Designing a nanobody against an archease domain-containing protein

The target is an archease domain-containing protein from unclassified Candidatus Dependentiae.

Target sequence: MKSYYLKEHTADVRLVLQADTLQELFLVAIEGMNNFIKKDFQILKEKDFSIKQNIEISSIDSTSLLIDFLNEILTLMQINTAIFSKIDFLFLAETRLEATIYGFKTNFFDQDIKAVTYHEAQIIKDKNGLLNVTIIFDI

Starting nanobody, numbered sequentially along the chain: QVQLVESGGGLVQPGGSLRLSCAASRSLDDFKFMGWYRQAPGKERESVASHLRGGRLYYADSVKGRFTISRDNAKNTVYLQMNSLKPEDTAVYYCTTLDLETNERSWGQGTQVTVSS

Predicted structure:
Amino acid sequence: MKSYYLKEHTADVRLVLQADTLQELFLVAIEGMNNFIKKDFQILKEKDFSIKQNIEISSIDSTSLLIDFLNEILTLMQINTAIFSKIDFLFLAETRLEATIYGFKTNFFDQDIKAVTYHEAQIIKDKNGLLNVTIIFDI
Amino acid sequence: QVQLVESGGGLVQPGGSLRLSCAASRSLDDFKFMGWYRQAPGKERESVASHLRGGRLYYADSVKGRFTISRDNAKNTVYLQMNSLKPEDTAVYYCTTLDLETNERSWGQGTQVTVSS
């Protein structure tokens, strides 16, 4: 007699986004990620900023740029034990961005995101001209 | 599960230089980042410099232009070159990593840097 079992670990979260512009899509993505990571983010996001960081990112297309942007901010939050809640884009195009991000220190995160995945992600403009994408967090 | 061994701290006069080293017991490709934090007495711990897996570098504003982070993948080692040192750079400096797959944070024991005349 032989036996085995598989333990399925499907630990992901789907963030469904819609926005009028690429910039608004990137901003609502950060808000959604922050709401997942930090309980009470909607209250906490009004705190005075105590940390800032300049970032510069290039990618092969706008979907990859969004994913790379979210992963960079996630990593910077982990480096600084901070929540970045305000983004000032100096430049945002389909394959490149430059921004200053602002945030506040925190004692802990309520949820852990291991990665923002490329799985199934695609920015699609619908018939109403709105940009749509679903982002999957590996937790 | 990762061992981080720091070296290179010491006493130096203002304007002097030091080079800190942090040797990891595993490949540097295993980490989202490696970096240096510091903590002065009575102060919160702060990030000084970070080397992300993709090659991007981040510095605190207070050290930009004076400190340079670098790495040697063959030796699993990250360096912090500290030039033009000021008394306000006096702190314990910690090497730190974040595991790429588990998000587990690891810290070295720290090395003292003292800038005093």

Every structure and outcome here is a model's prediction, with nothing measured in a lab.

Q: The starting nanobody is the first reference. What does the replacement L98F, in its CDR3, do?

A: The variant scores below the reference. Either side chain rests on target Q78, but elsewhere binder N103 loses its hydrogen bond to target D112 and binder Y58 leaves target I55, which may outweigh the contacts gained.

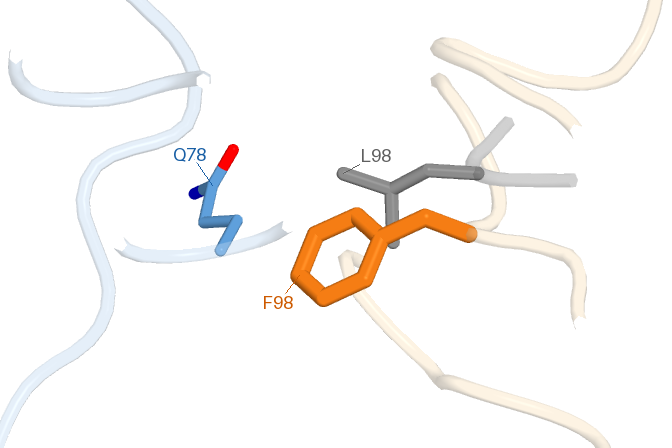
L98F beside target Q78, with the old side chain gray, the new one orange and the target blue. Each close-up shows one of several predicted models, with close polar atoms joined by dashes; the text goes by what most predictions agree on, which may be fewer bonds.

Q: How does S50I, in CDR2, compare?

A: Predicted affinity is lower. Isoleucine meets target I79 as serine did, while binder Y58 stops packing against target I55 and E72. The added bulk may disturb that tyrosine.

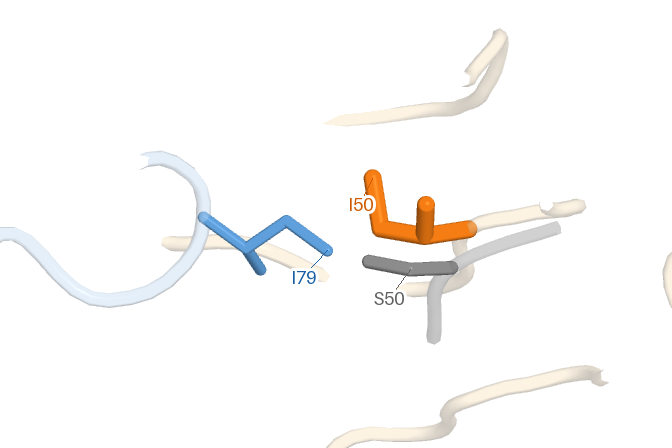
S50I beside target I79.

Q: What happens with Y58N in CDR2 and L98D in CDR3 together?

A: Binding is far less likely, by the model, which cannot place this variant reliably. In the reference, Y58 covers target Q53, I55, E72 and L76, and L98 lies against target Q78. Short polar residues probably cannot supply that packing, though the two effects cannot be separated.

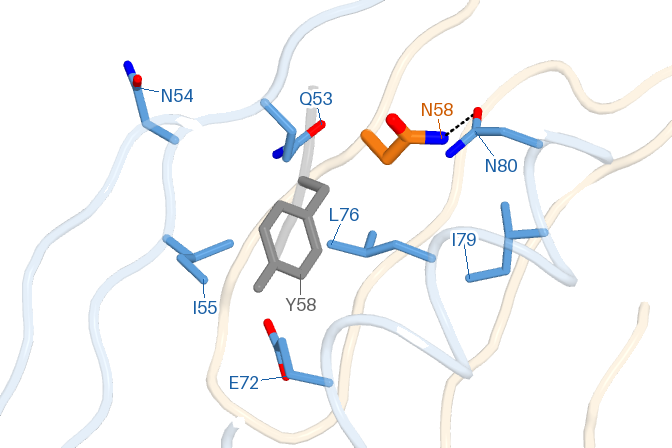
Y58N with target Q53, I55, E72 and L76.

Q: What about L52A in CDR2 with L98V in CDR3?

A: The variant scores level with the reference, which stays. L52 sat against target T75 and I79, whereas alanine only grazes T75, and valine hardly reaches target Q78. New contacts, including a hydrogen bond from binder framework Y37 to target T81, may compensate.

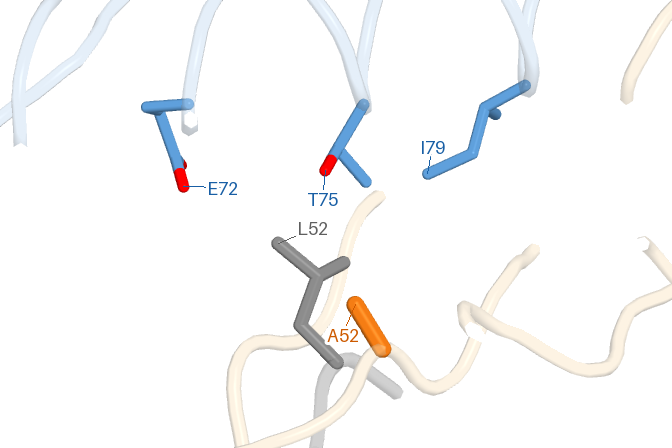
L52A with target E72, T75 and I79.

Q: How do K32R and F33L, both in CDR1, fare?

A: Predicted affinity is about the same, and neither is kept. The nanobody docks differently. K32 made hydrogen bonds to target Q78 and the K114 backbone, whereas arginine lies against Q78, F109 and D112, forming a salt bridge with D112. Leucine retains F33's contact with target I79 and adds Q78.

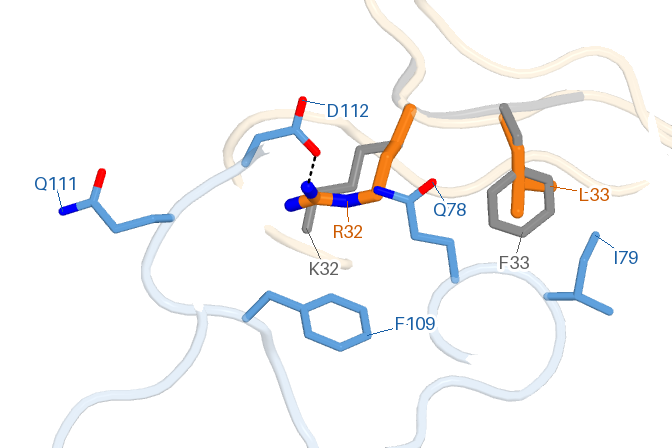
K32R and F33L with target Q78, I79, F109 and D112, the old binder laid onto the new pose.

Q: What does S50E do in CDR2?

A: It is expected to hurt. Contact with target I79 persists, but binder Y58 again loses target I55. Glutamate puts a charge beside a nonpolar residue, although the similar result with isoleucine suggests that size is the shared problem.

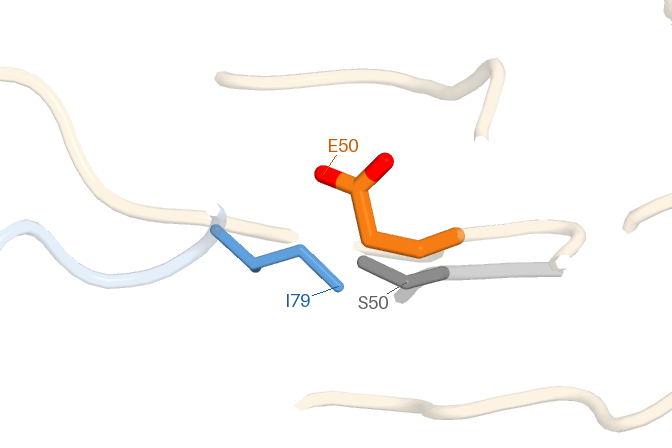
S50E beside target I79.

Q: What follows from combining L57T in CDR2 with L98F in CDR3?

A: This variant scores above the reference and takes its place. Position 57 makes no lasting target contact before or after, and position 98 stays on target Q78. Binder K32 gives up its bond to the target K114 backbone but packs against T75, while binder F33 gains target T75 and Q78. Since L98F alone scores lower, L57T appears to make the difference in this pairing, perhaps indirectly through the shape of CDR2.

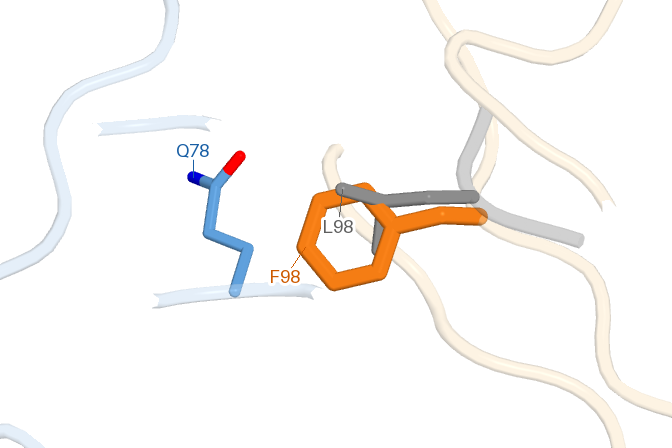
L98F beside target Q78.

Q: How does R105K, in CDR3, compare?

A: Predicted affinity is higher, so K105 joins the reference. Both positively charged residues donate a hydrogen bond to the backbone of target Q78, and the contacts do not explain the gain.

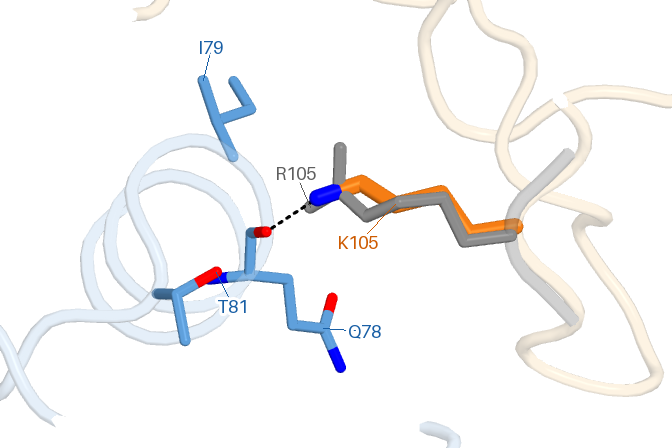
R105K with target Q78, I79 and T81.

Q: What is the effect of D29S, in CDR1?

A: It is expected to make little difference and is not kept. Neither residue touches the target consistently, so the lost charge probably matters little to the interface.

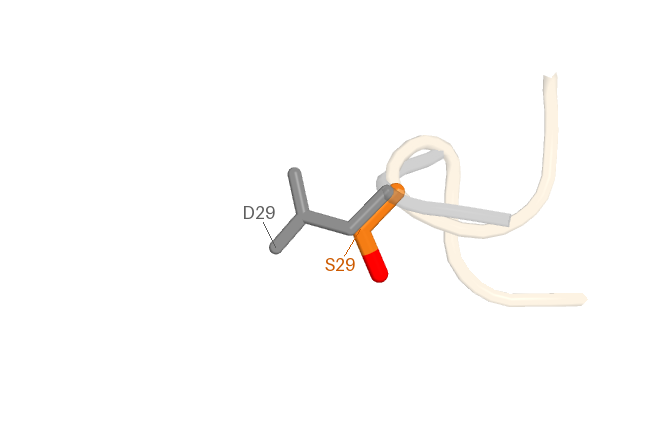
D29S, with no target residue close enough to draw.

Q: What happens with Y58V in CDR2 and F98W in CDR3?

A: The pair scores below the reference. Valine retains target L76 but loses tyrosine's packing against Q53 and E72 and its hydrogen bond to E72. Tryptophan stays on target Q78, and other binder residues gain hydrogen bonds to target T81. The missing tyrosine is a plausible cause, but neither replacement is tested alone.

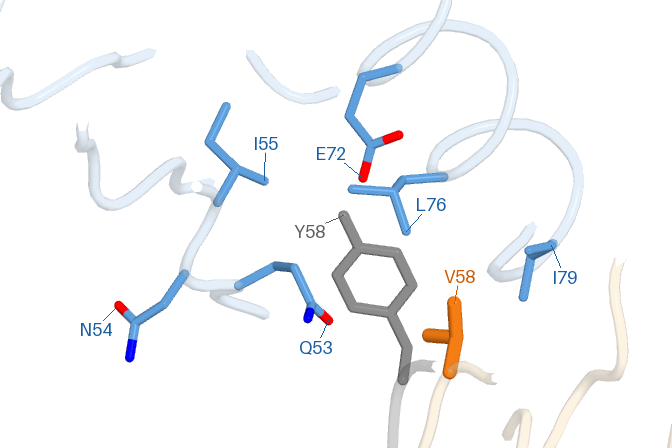
Y58V with target Q53, I55, E72 and L76.

Q: How does L52F, in CDR2, fare?

A: Predicted affinity is far lower. Leucine rests on target T75, while the phenylalanine variant has no dependable docked position. The rigid ring may be too large for the space against this helix.

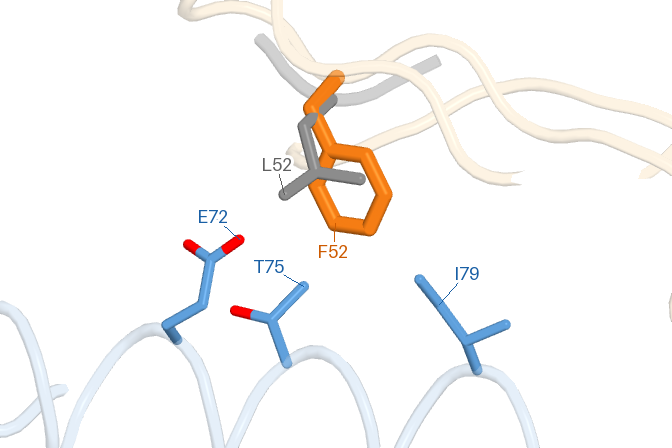
L52F with target E72, T75 and I79, the variant laid onto the earlier design's pose.

Q: What does F33Y do in CDR1?

A: It is expected to hurt badly. Phenylalanine spans target T75, Q78 and I79, and tyrosine loses Q78. Binder N103 also loses its hydrogen bond to the target I113 backbone. The extra hydroxyl may fit poorly in a close, largely nonpolar contact.

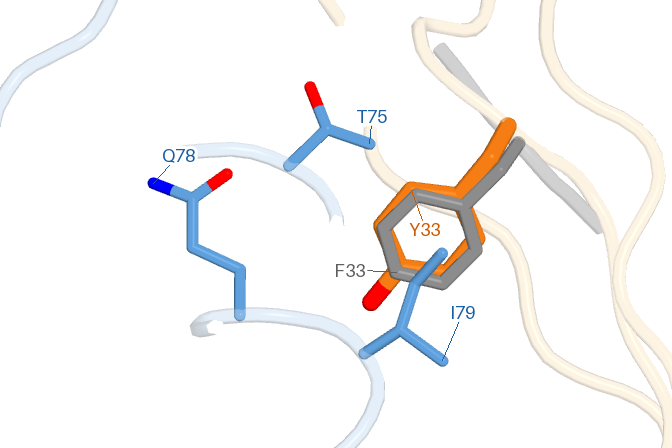
F33Y with target T75, Q78 and I79.

Q: What about F33L in CDR1 with S50A in CDR2?

A: The model rates binding about equally likely, and the reference stands. Of F33's three target partners, leucine keeps only I79, which alanine brushes more lightly than serine did. The nanobody shifts, losing the salt bridge from its R56 to target E72 while its K32 and R53 form new ones with target D112, possibly an even trade.

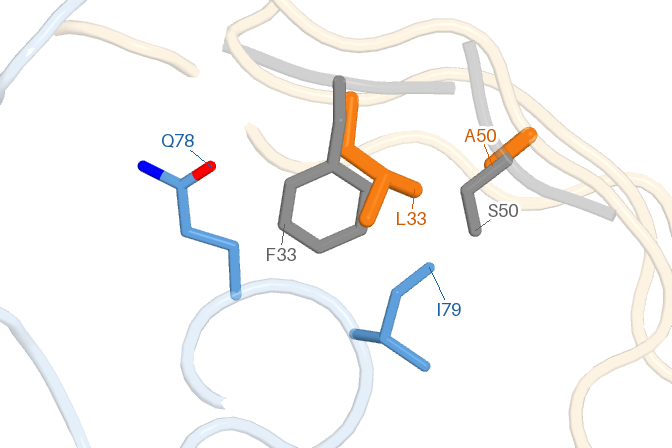
F33L and S50A with target Q78 and I79, the old binder laid onto the new pose.

Q: How do K32L in CDR1 and N103R in CDR3 compare?

A: Predicted affinity is essentially unchanged, and neither is carried forward. Leucine stays against target T75 but cannot make lysine's hydrogen bonds to T75 and Q78. Arginine preserves N103's contacts with target I113 and K114 and adds a salt bridge to D112, so gain and loss may cancel.

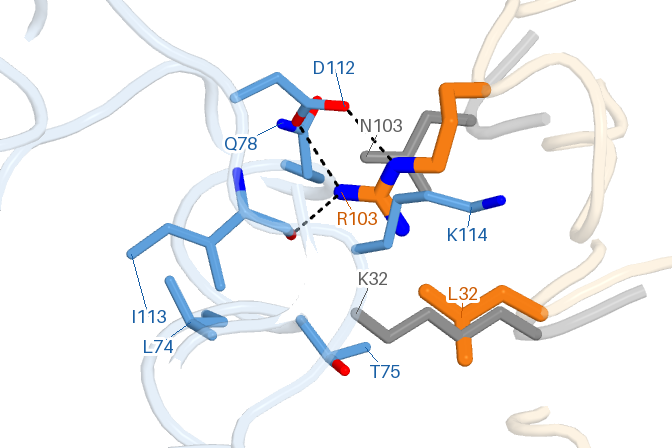
N103R and K32L with target T75, Q78, D112, I113 and K114.

Q: What is the effect of K32Q, in CDR1?

A: The variant scores far below the reference. Glutamine keeps the packing and hydrogen bond at target T75 but loses the bond to Q78. The leucine variant lacks that bond too, so this alone is an incomplete explanation. Here, as with F33Y, binder N103 also loses its bond to the target I113 backbone, which may matter more.

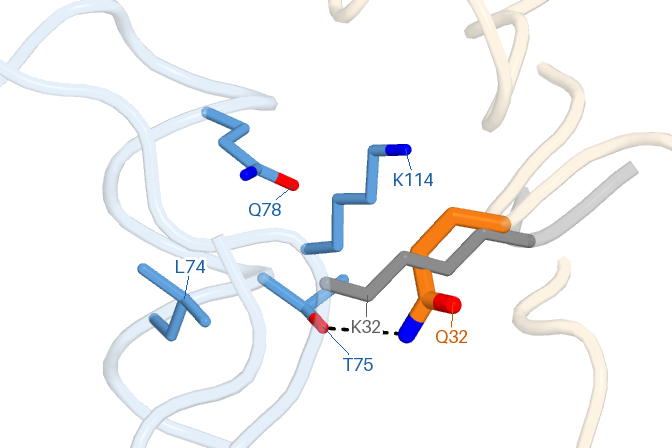
K32Q with target L74, T75, Q78 and K114.

Q: What happens with F33S, in CDR1?

A: Binding is less likely, by the model. Serine loses target Q78 and only skims T75 and I79, and binder K105 loses its bond to the target Q78 backbone. A small polar side chain probably cannot cover the helix as the ring does.

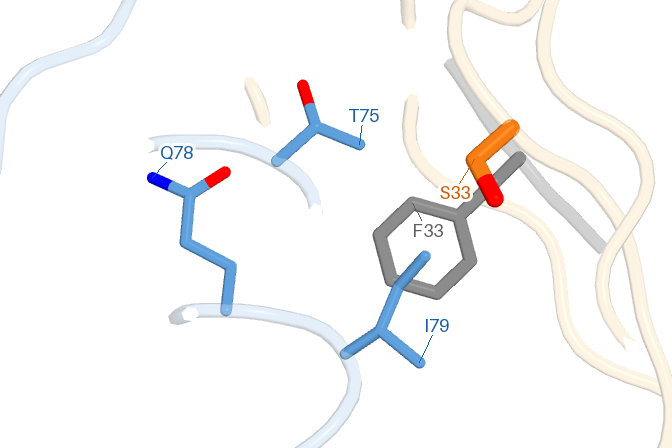
F33S with target T75, Q78 and I79.

Q: What does G54N do in the binder's CDR2?

A: It is expected to help, and the variant becomes the reference. Glycine has no stable target contact, whereas asparagine forms a hydrogen bond to target E72, and binder R56 now packs against that glutamate too. An amide donor suits a carboxylate, which plausibly explains the gain.

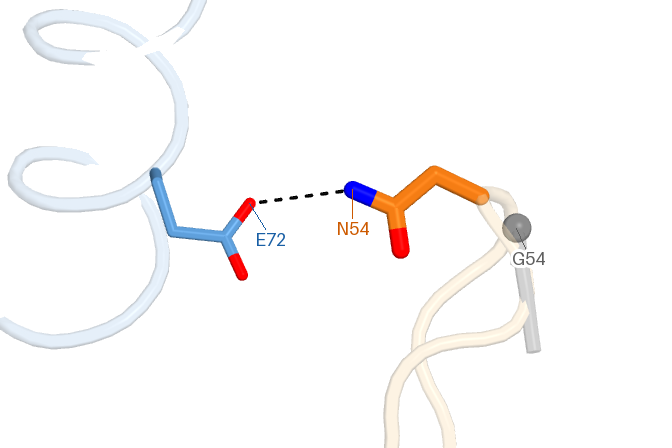
G54N beside target E72.

Q: How does Y58S, in CDR2, fare?

A: Predicted affinity is much lower. Serine offers a hydrogen bond to target Q53 in place of tyrosine's packing across Q53, I55, E72 and L76 and its bond to E72. Binder N54 loses its bond to target E72 as well. This single replacement supports the inference that Y58 anchors the interface.

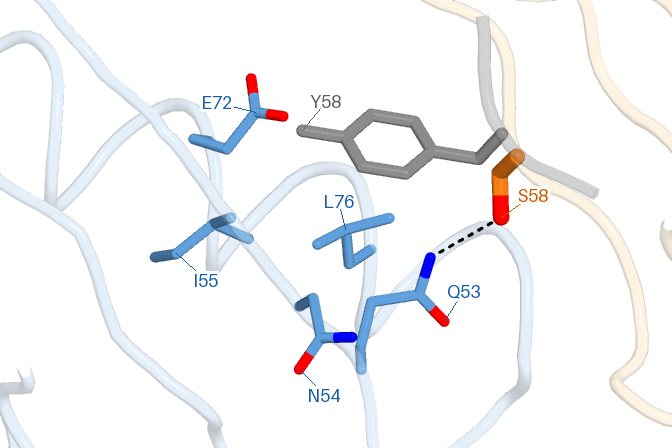
Y58S with target Q53, I55, E72 and L76.

The best design carries G54N, L57T, L98F and R105K. It scores far above the starting nanobody, and its interface is predicted with confidence.

Final sequence: QVQLVESGGGLVQPGGSLRLSCAASRSLDDFKFMGWYRQAPGKERESVASHLRNGRTYYADSVKGRFTISRDNAKNTVYLQMNSLKPEDTAVYYCTTFDLETNEKSWGQGTQVTVSS

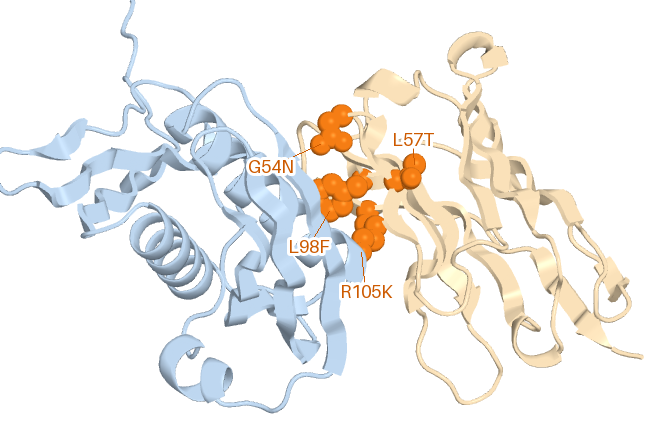
The final complex, with the target pale blue, the binder pale orange and the side chains that differ from the start as orange spheres.

The predictions favor a binder that covers target T75, Q78 and I79 with nonpolar side chains, here F33, L52 and F98, and keeps position 50 small. They favor tyrosine at binder position 58, which combines broad packing with a hydrogen bond to target E72, and further partners for that glutamate in binder N54 and R56. Binder K32, Y37, N103 and K105 supply hydrogen bonds to the target backbone at K114, I79, I113 and Q78, respectively. The preferences for lysine at 105, and for T57 alongside F98, have no clear explanation in those residues' own contacts.

On the binder, the predictions argue against shrinking Y58, enlarging S50, placing phenylalanine at 52, using tyrosine or serine at 33, putting glutamine at 32, and introducing F98 without T57.